Biochemist: The target is Aminoglycoside N(6')-acetyltransferase type 1, and the binder is a 94-residue minibinder.

Target sequence: MQIKELTSENVEALAHLFVELWPECTFETEFEYCKQILSKEDQTAFLIKQKDEYIAFAYLSLRNDFVEGATSYPIAYLEGIYVKESYRNTGLASKLIQRAEQWAKESGSSQLASDVEIDNEQSIQFHKKSGFLEENRIVCFIKDLKSG

Starting binder sequence: NLLNLNFPPPNFGKPITKEEWELHLERLELFAEKLEEAQEDYEYYWALYKEKKAADDPDAGEAFFNLRWAGKDVKRYSRSFAYEQSVVQRMAAQ

Co-folded model of the target and the binder:
């Protein structure tokens, strides 16, 4: 089992994992997006390789805009994290978080931030176990105005 | 680059200089534009995804990709706009 940073050699594998996480998307669209990550100095990804298979990723960025709980700038942000279902609960996501923390420090950030959909209880519990503090929850409302 | 401003978000006890306030005004405008663009994209791709999904159009996946990122951007830039607005309002109250 090896943790590898995103390169031109594994970007296709990252795109396959993105499609597993978001199966409504097409591979071609995700592949073009993942290639753009390679060209940006403020973004990266880490993948876990086991034997000849890539089985997990963490996608990271540096953000310069407001983030709840941030005390310094820039702030490292966990944009996405995914482990193939058959490999879950084996400590792989925690290893990715540890690598993300190292990248954050290397990039000049004293914090790592993230967000989770409010109904994703598994991910909420994972973040808490990983040492993240819950800073905010958002429930969105809309009211259609009757006049036309 | 306006996005490189430090955010000292927990401590508004210090007075904000005129120069800092002007930079926050520029960032407020920037995030208002980004939020508006993301909201327009969200509405467009939501409608496009709904239409393509109902028609079993194979291009529904591309519409969904754009909808997903527009939704994330609405959340992100709503927070950033609200923060900059609070900073600008604090200086106006001095």
């Amino acid at each position: 089992m090896q943790i590898k940073e995103l390169t031109s050699e594994n970007v296709e594998a990252l795109a396959h994992l993105f499609v597993e996480l978001w199966p409504e998307c097409t591979f071609e669209t995700e592949f073009e997006y993942c290639k753009q990550i390679l060209s940006k100095e403020d973004q990266t990804a880490f993948l876990i390789k086991q034997k000849d298979e890539y089985i997990a990723f963490a996608y990271l960025s540096l953000r310069n805009d407001f983030v709840e709980g941030a005390t310094s700038y820039p702030i490292a942000y966990l944009e996405g994290i995914y482990v193939k279902e058959s490999y879950r609960n084996t400590g792989l996501a925690s290893k990715l978080i540890q690598r993300a923390e190292q990248w954050a420090k290397e990039s000049g950030s004293s914090q790592l931030a993230s967000d989770v959909e409010i109904d994703n209880e598994q991910s909420i519990q994972f973040h808490k176990k990983s040492g993240f503090l819950e800073e905010n929850r958002i429930v969105c409302f809309i009211k259609d105005l009757k006049s036309g | 680059n306006l996005l490189n401003l430090n955010f000292p978000p927990p401590n508004f006890g210090k007075p904000i200089t005129k120069e800092e306030w002007e930079l926050h005004l520029e960032r407020l405008e920037l995030f208002a534009e980004k939020l508006e663009e993301a909201q327009e994209d969200y509405e467009y791709y939501w409608a496009l995804y709904k239409e393509k999904k109902a028609a079993d159009d194979p291009d529904a996946g591309e519409a969904f990709f754009n909808l997903r990122w527009a939704g994330k951007d609405v959340k992100r830039y709503s927070r950033s706009f609200a923060y900059e607005q609070s900073v600008v309002q604090r200086m106006a109250a001095q």

Structural biologist: The structures are computed and so are the outcomes: nothing here was measured in a lab, and each effect is called from how a structure prediction model rates the interface.

Biochemist: The first candidate has two mutations on the binder's second helix, phenylalanine 64 to tyrosine and arginine 76 to histidine. What happens?

Structural biologist: The modelled interaction gets weaker, so the parent sequence stays. In the parent, the binder's Phe64 rests on the target's Glu24 and Cys25, while Arg76 forms a salt bridge with the target's Asp65 despite sitting near the like-charged Arg63. Neither new side chain is placed reliably. Histidine is smaller and often uncharged, so it probably pairs less well with Asp65, but tyrosine 64 may share the blame.

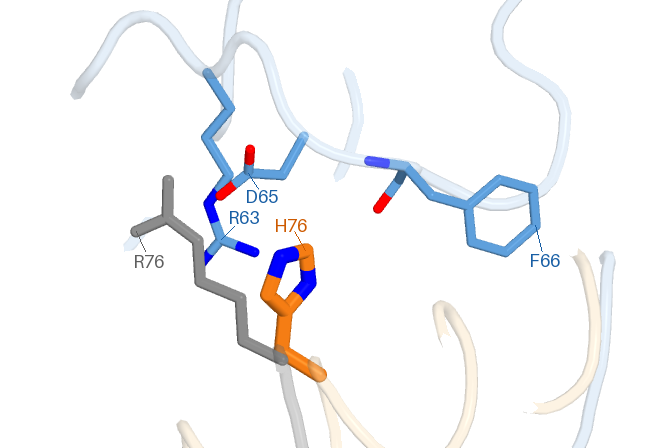
Arginine 76 to histidine, with the old side chain in gray, the new one in orange and the target's Arg63, Asp65 and Phe66 in blue. Throughout, dashed lines are the polar contacts of just the one model drawn; the text counts only contacts that most of the models share.

Biochemist: Next, leucine 3 to valine in the N-terminal loop, together with phenylalanine 64 to glutamine.

Structural biologist: Computed binding goes down, and the parent is kept. Leu3 uses its backbone to hydrogen-bond the target's Asn64, and Phe64 covers Glu24 and Cys25. The model cannot settle either replacement. Glutamine is polar and has no ring to cover that patch, which may matter. The two mutations are not separated.

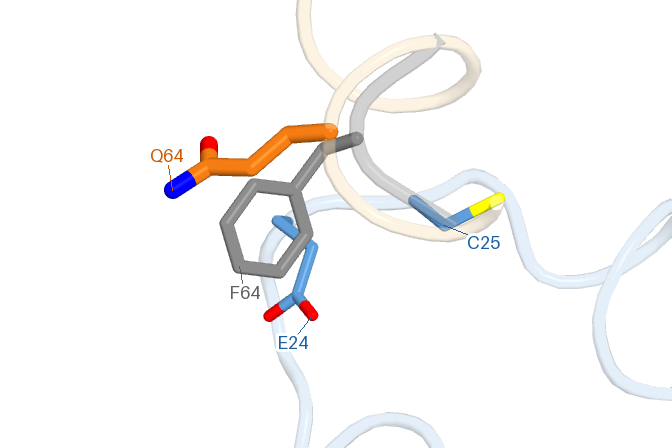
Phenylalanine 64 to glutamine, beside the target's Glu24 and Cys25.

Biochemist: What about leucine 5 to glutamine in the loop, with phenylalanine 31 to tyrosine on the first helix?

Structural biologist: This pair is predicted to be harmless, with no real change, so the parent sequence stands. Tyr31 still packs against the target's Asp65, as Phe31 did, and residue 5 grazes Asn64 either way. The binder's Asn6 gains a hydrogen bond to the backbone of the target's Tyr73, without a visible benefit. Tyrosine keeps phenylalanine's ring, which likely explains why so little moves.

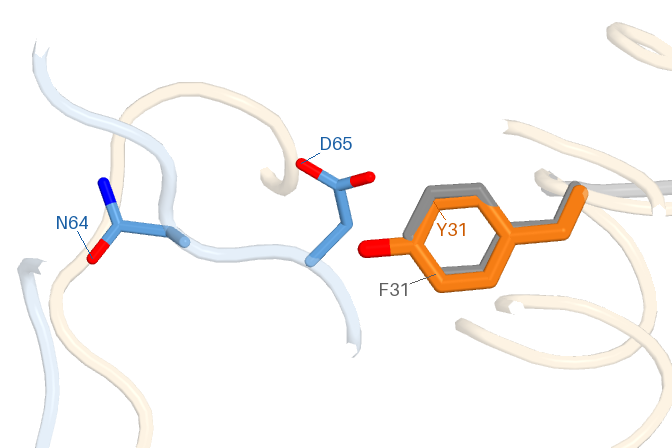
Phenylalanine 31 to tyrosine, near the target's Asn64 and Asp65.

Biochemist: Now two loop leucines become aromatic: leucine 3 to phenylalanine and leucine 5 to phenylalanine.

Structural biologist: About the same again in silico, and the parent is not replaced. The backbone hydrogen bond from residue 3 to the target's Asn64 disappears, leaving Phe3 with only a light touch there, and Phe5 has no lasting contact with the target. The contacts don't show what, if anything, makes up for the lost bond.

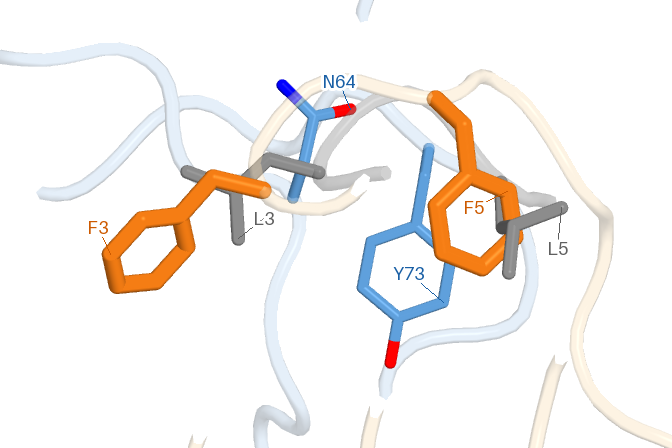
Leucine 3 to phenylalanine and leucine 5 to phenylalanine, near the target's Asn64 and Tyr73.

Biochemist: The second helix again: arginine 76 to aspartate and tyrosine 83 to isoleucine.

Structural biologist: Predicted to be very harmful; the parent sequence remains. Arg76 had its salt bridge to the target's Asp65, and Tyr83 lay against the target's Phe66. Neither substitute has a dependable position. Aspartate 76 would set a negative charge near the negative Asp65, so repulsion is a likely contributor. Losing the ring at 83 could add to it.

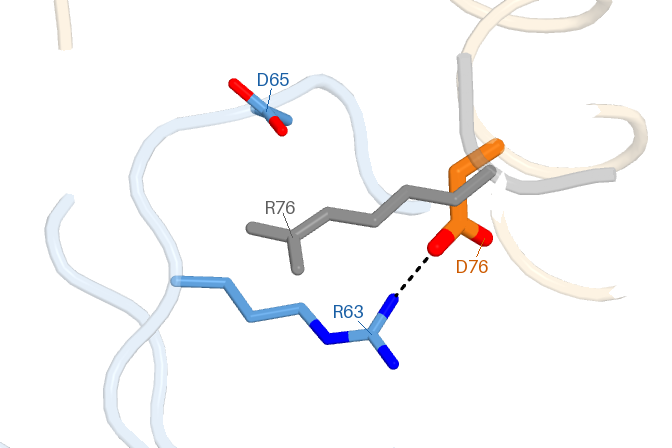
Arginine 76 to aspartate, near the target's Arg63 and Asp65.

Biochemist: Then a triple: leucine 5 to aspartate, glutamate 62 to aspartate and phenylalanine 64 to isoleucine.

Structural biologist: This candidate underperforms the parent in silico and is dropped. Leu5 only grazed the target's Asn64, and Glu62 only brushed Thr26 and Thr29, whereas Phe64 packed firmly on Glu24 and Cys25. None of the three new residues is modelled with confidence. Isoleucine lacks the aromatic ring, a plausible part of the loss, though three changes at once leave the cause open.

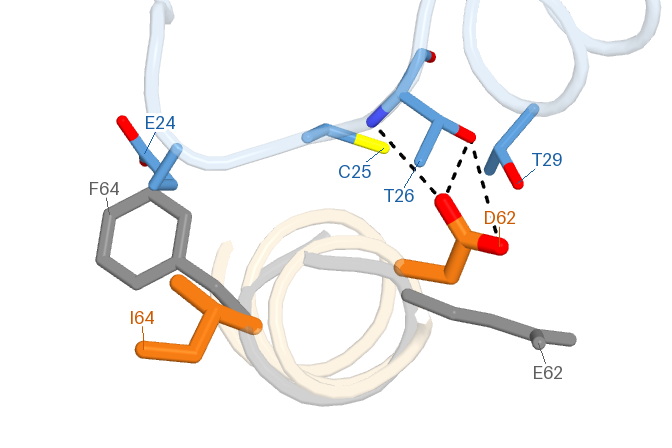
Glutamate 62 to aspartate and phenylalanine 64 to isoleucine, near the target's Glu24, Cys25, Thr26 and Thr29.

Biochemist: How do phenylalanine 64 to leucine and arginine 79 to methionine fare together?

Structural biologist: Computed binding falls sharply, and the parent is retained. Arg79 packs on the target's Phe66 and Ile138 and forms a salt bridge with Glu68, but it also sits close to the positive Arg63. Methionine gives up the attraction and the repulsion alike, so its net effect is unclear. Neither Leu64 nor Met79 is placed reliably, and the contacts don't say which mutation costs more.

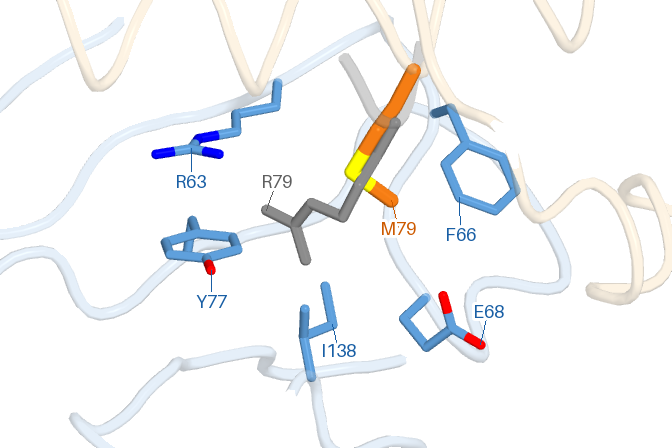
Arginine 79 to methionine, near the target's Arg63, Phe66, Glu68, Tyr77 and Ile138.

Biochemist: Another triple: arginine 27 to alanine on the first helix, with phenylalanine 65 to valine and arginine 79 to leucine on the second.

Structural biologist: The candidate is predicted to bind far better, and all three mutations carry forward into a new parent sequence. Ala27 loses the arginine's hydrogen bond to the backbone of the target's Asn64, and Leu79 only brushes Phe66 and Ile138. Val65, however, still packs on Cys25, Thr29, Glu30 and Tyr33. The whole pose shifts. The binder's Pro10 now meets the target's Tyr73, Glu62 packs on Thr29 and Asn66 hydrogen-bonds Tyr33, while Pro9 leaves Thr71 and Ser80 loses its bond to the backbone of Phe66. Perhaps the smaller valine lets the helix settle differently, but no single mutation can claim the gain.

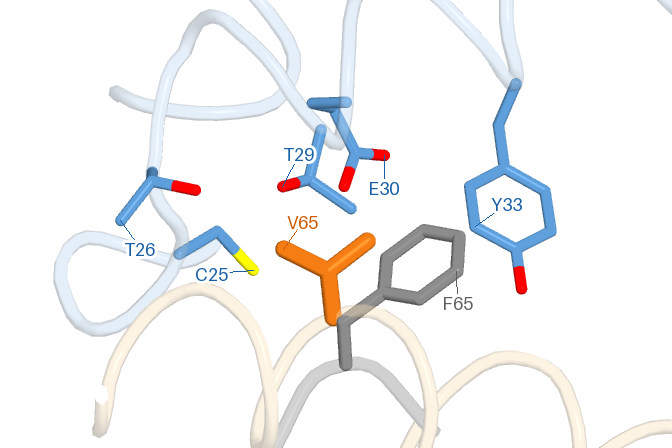
Phenylalanine 65 to valine, near the target's Cys25, Thr26, Thr29, Glu30 and Tyr33.

Biochemist: On that new parent, try arginine 68 to valine, lysine 72 to tyrosine and leucine 79 to methionine.

Structural biologist: The modelled interaction gets much weaker, so the parent holds. Arg68 packs on the target's Trp22 and pairs with Glu30, and Lys72 now pairs with Glu79. The model finds no trustworthy placement for any of the three replacements. Removing two positive charges that face acidic target residues is the likeliest problem, although methionine 79 is not cleared.

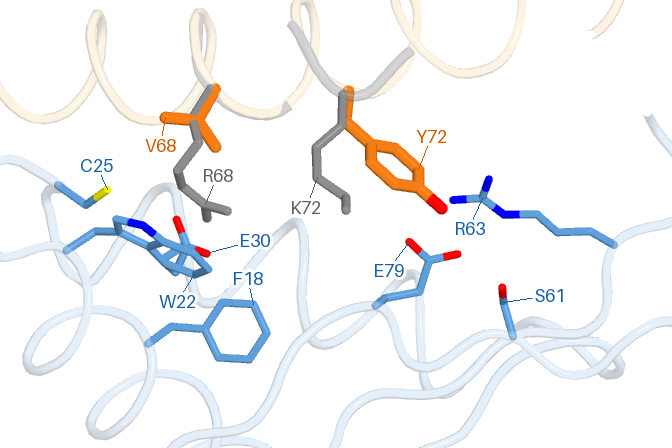
Arginine 68 to valine and lysine 72 to tyrosine, with the variant laid onto the parent's pose, near the target's Phe18, Trp22, Cys25, Glu30, Ser61, Arg63 and Glu79.

Biochemist: What if tryptophan 21 becomes phenylalanine on the first helix, with valine 65 to phenylalanine and lysine 72 to arginine on the second?

Structural biologist: It is predicted to bind worse, and the parent sequence stays. Residue 21 has no steady contact before or after, and Arg72 keeps the salt bridge to the target's Glu79. Phe65 touches the same four target residues as Val65, yet its neighbours suffer: Glu62 loses Thr29, Asn66 loses its hydrogen bond to Tyr33, and Trp69 loses Phe18. The extra bulk at 65 may be what disturbs them.

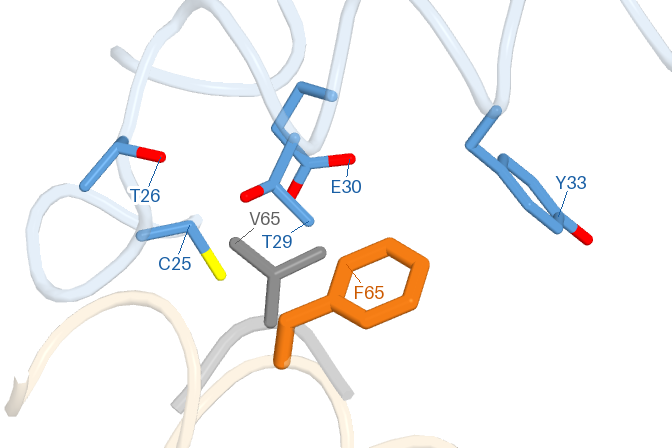
Valine 65 to phenylalanine, near the target's Cys25, Thr26, Thr29, Glu30 and Tyr33.

Biochemist: Two on the first helix next: phenylalanine 31 to leucine and tyrosine 49 to glutamate.

Structural biologist: Strongly harmful, by prediction, so neither is kept. Leu31 merely grazes the target's Asp65, where Phe31 packed, and Glu49 gives up Tyr49's light contact with Glu24. Elsewhere, Val65 loses Glu30 and Tyr33, and Asn66 loses its bond to Tyr33; a regained hydrogen bond from Ser80 to the backbone of Phe66 doesn't compensate. Glutamate 49 probably repels the like-charged Glu24, but leucine 31 could contribute.

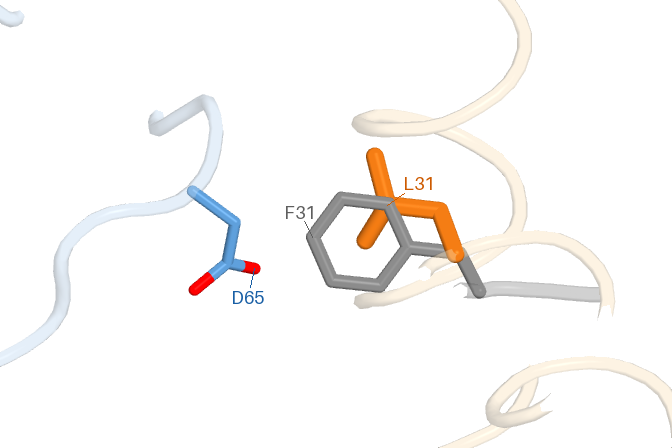
Phenylalanine 31 to leucine, near the target's Asp65.

Biochemist: And proline 10 to alanine, glutamate 62 to tryptophan and lysine 72 to arginine?

Structural biologist: Computed binding drops a long way, and the parent is unchanged. Pro10 packs on the target's Phe66 and Tyr73, Glu62 on Thr29, and Lys72 pairs with Glu79. All three new side chains lack a settled position. Tryptophan is far bulkier than glutamate and may not fit beside Thr29, though the combination hides each mutation's share.

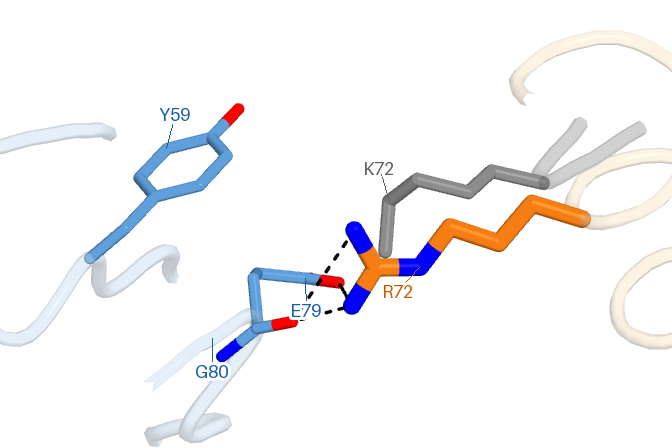
Lysine 72 to arginine, near the target's Tyr59, Glu79 and Gly80.

Biochemist: Proline 10 to isoleucine in the loop, plus tryptophan 69 to arginine on the second helix.

Structural biologist: The candidate underperforms badly in silico; the parent sequence survives. Trp69 packs against three aromatic target residues, Phe18, Tyr33 and Tyr59, and Pro10 sits on Phe66 and Tyr73. Neither replacement is confidently modelled. Arginine trades a large aromatic surface for a charge, which probably suits that aromatic cluster less, but isoleucine 10 came along with it.

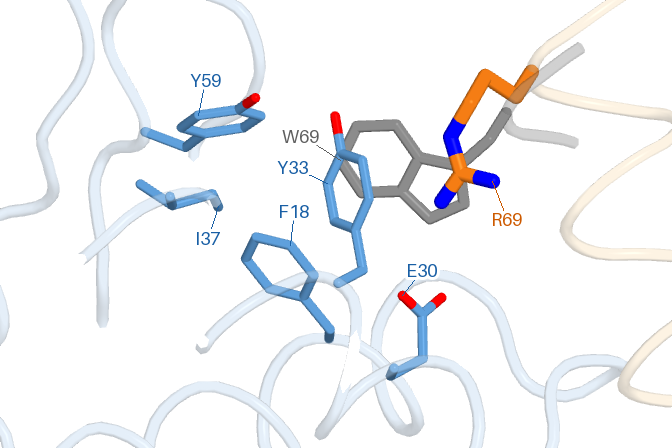
Tryptophan 69 to arginine, near the target's Phe18, Glu30, Tyr33, Ile37 and Tyr59.

Biochemist: Valine 65 to phenylalanine once more, this time with arginine 76 to lysine.

Structural biologist: Predicted to bind far worse, so the parent is kept. Phe65 again reaches the same four target residues, but the pose shifts and the same neighbouring contacts vanish: Glu62 with Thr29, Asn66 with Tyr33, Trp69 with Phe18. Lys76 packs on the target's Asp65 without the salt bridge Arg76 had. The repeated losses point to phenylalanine's bulk, while lysine 76 may deepen the damage.

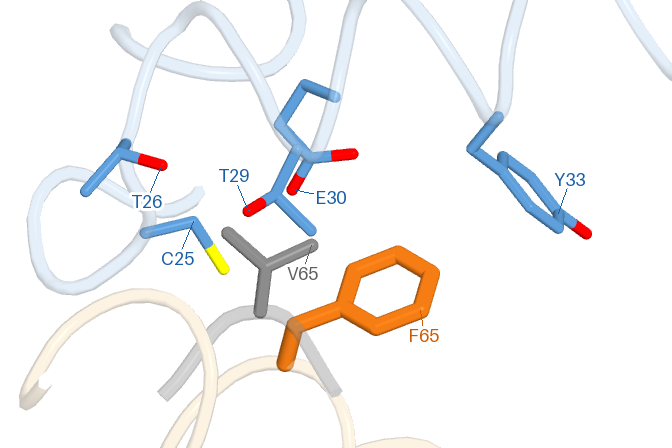
Valine 65 to phenylalanine, near the target's Cys25, Thr26, Thr29, Glu30 and Tyr33.

Biochemist: Now proline 9 to phenylalanine, valine 65 to tryptophan and leucine 79 to aspartate.

Structural biologist: The modelled interaction is much weaker, and the parent stays in place. Pro9 packs on the target's Tyr73, Val65 on its usual four residues, and Leu79 brushes Phe66 and Ile138. None of the replacements finds a reliable pose. Aspartate puts a charge beside two hydrophobic residues, a likely penalty, but the other two changes are just as drastic.

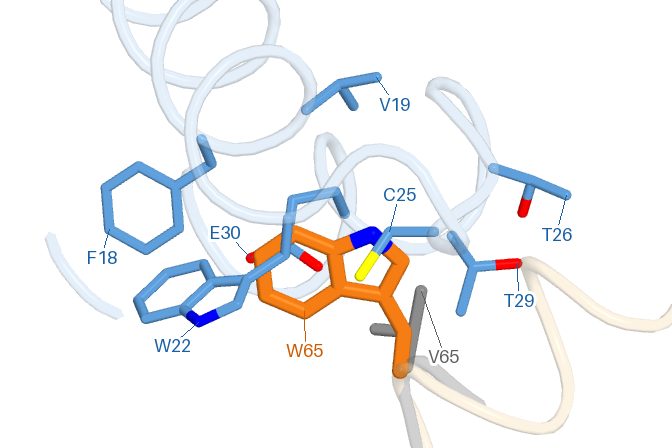
Valine 65 to tryptophan, with the variant laid onto the parent's pose, near the target's Phe18, Val19, Trp22, Cys25, Thr26, Thr29 and Glu30.

Biochemist: Three on the second helix: glycine 61 to histidine, tryptophan 69 to glutamate and arginine 76 to valine.

Structural biologist: A large predicted loss, and the parent sequence is retained. Gly61 only skims the target's Glu24, Cys25 and Thr26, but Trp69 fills the aromatic cluster and Arg76 holds Asp65. The new residues have no dependable placement. Valine cannot form a salt bridge with Asp65, which likely hurts, though the effect can't be divided among the three.

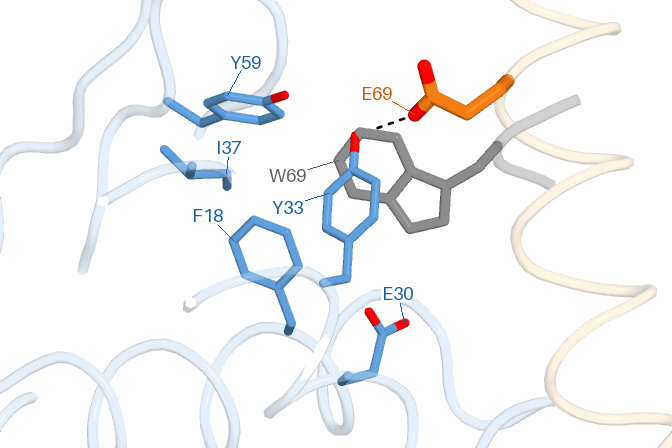
Tryptophan 69 to glutamate, near the target's Phe18, Glu30, Tyr33, Ile37 and Tyr59.

Biochemist: What do phenylalanine 31 to leucine and valine 65 to threonine do together?

Structural biologist: Computed binding goes up, a plain gain, and both mutations enter the parent sequence. Thr65 keeps all four of valine's target contacts and adds a side-chain hydrogen bond to the backbone of the target's Thr26. Leu31 only grazes Asp65, and Ser80 now packs on Phe66. Threonine is close to valine in size but can hydrogen-bond, which may explain the gain; leucine 31's share is unknown.

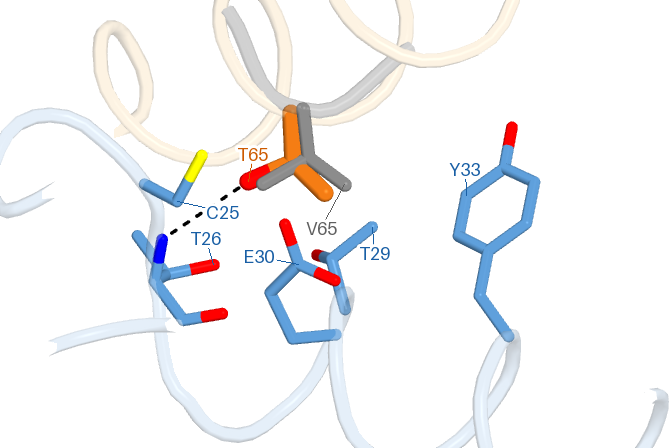
Valine 65 to threonine, near the target's Cys25, Thr26, Thr29, Glu30 and Tyr33.

Biochemist: Which sequence is the best overall?

Structural biologist: This one, predicted to bind far better than the starting design. It carries Ala27, Leu31, Thr65 and Leu79.

Final binder sequence: NLLNLNFPPPNFGKPITKEEWELHLEALELLAEKLEEAQEDYEYYWALYKEKKAADDPDAGEAFTNLRWAGKDVKRYSLSFAYEQSVVQRMAAQ

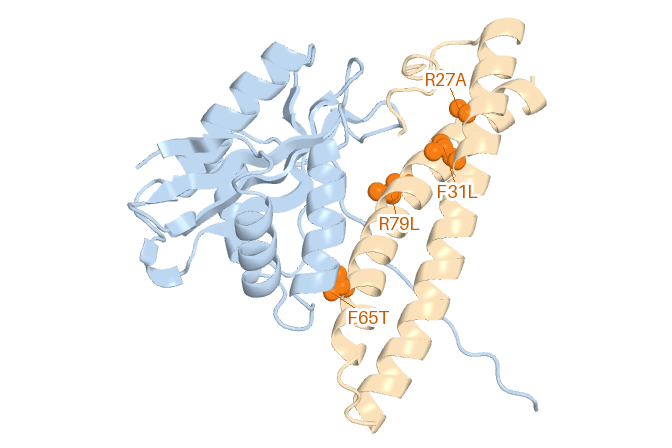
The whole final complex, with the target in pale blue, the binder in pale orange and the side chains that differ from the start as orange spheres.

Biochemist: So what does this target want from a binder?

Structural biologist: The predictions favor a second helix that combines aromatic packing with well-placed positive charge. Trp69 lies against the target's Phe18, Tyr33 and Tyr59, and both charged replacements came in much weaker candidates. Phe64 covers Glu24 and Cys25; tyrosine, glutamine, isoleucine and leucine there all came in weaker ones, though never alone.

Biochemist: Where should the charges go?

Structural biologist: Arg68 opposite Glu30, Lys72 opposite Glu79, Lys75 opposite Asp115 and Glu117, and Arg76 opposite Asp65. Histidine, aspartate, lysine and valine at 76 all accompanied losses. Arginine at 72 preserves the salt bridge, but was tested only in losing combinations. Avoid adding negative charge near Glu24 or Asp65.

Biochemist: And position 65?

Structural biologist: Keep it small: valine and threonine appear in the gains, phenylalanine and tryptophan in losses from the later parent. Threonine also offers a hydrogen bond. At 79, leucine is favored within its combination, while methionine and aspartate came with losses.

Biochemist: Does the loop matter?

Structural biologist: Pro10 is best left alone, since alanine and isoleucine both came with large losses, in company. Position 5 tolerates glutamine or phenylalanine in the model, and position 31 seems flexible. Because most mutations were tested in groups, these remain leads for single-mutation tests, and whether any of these designs truly binds is unknown.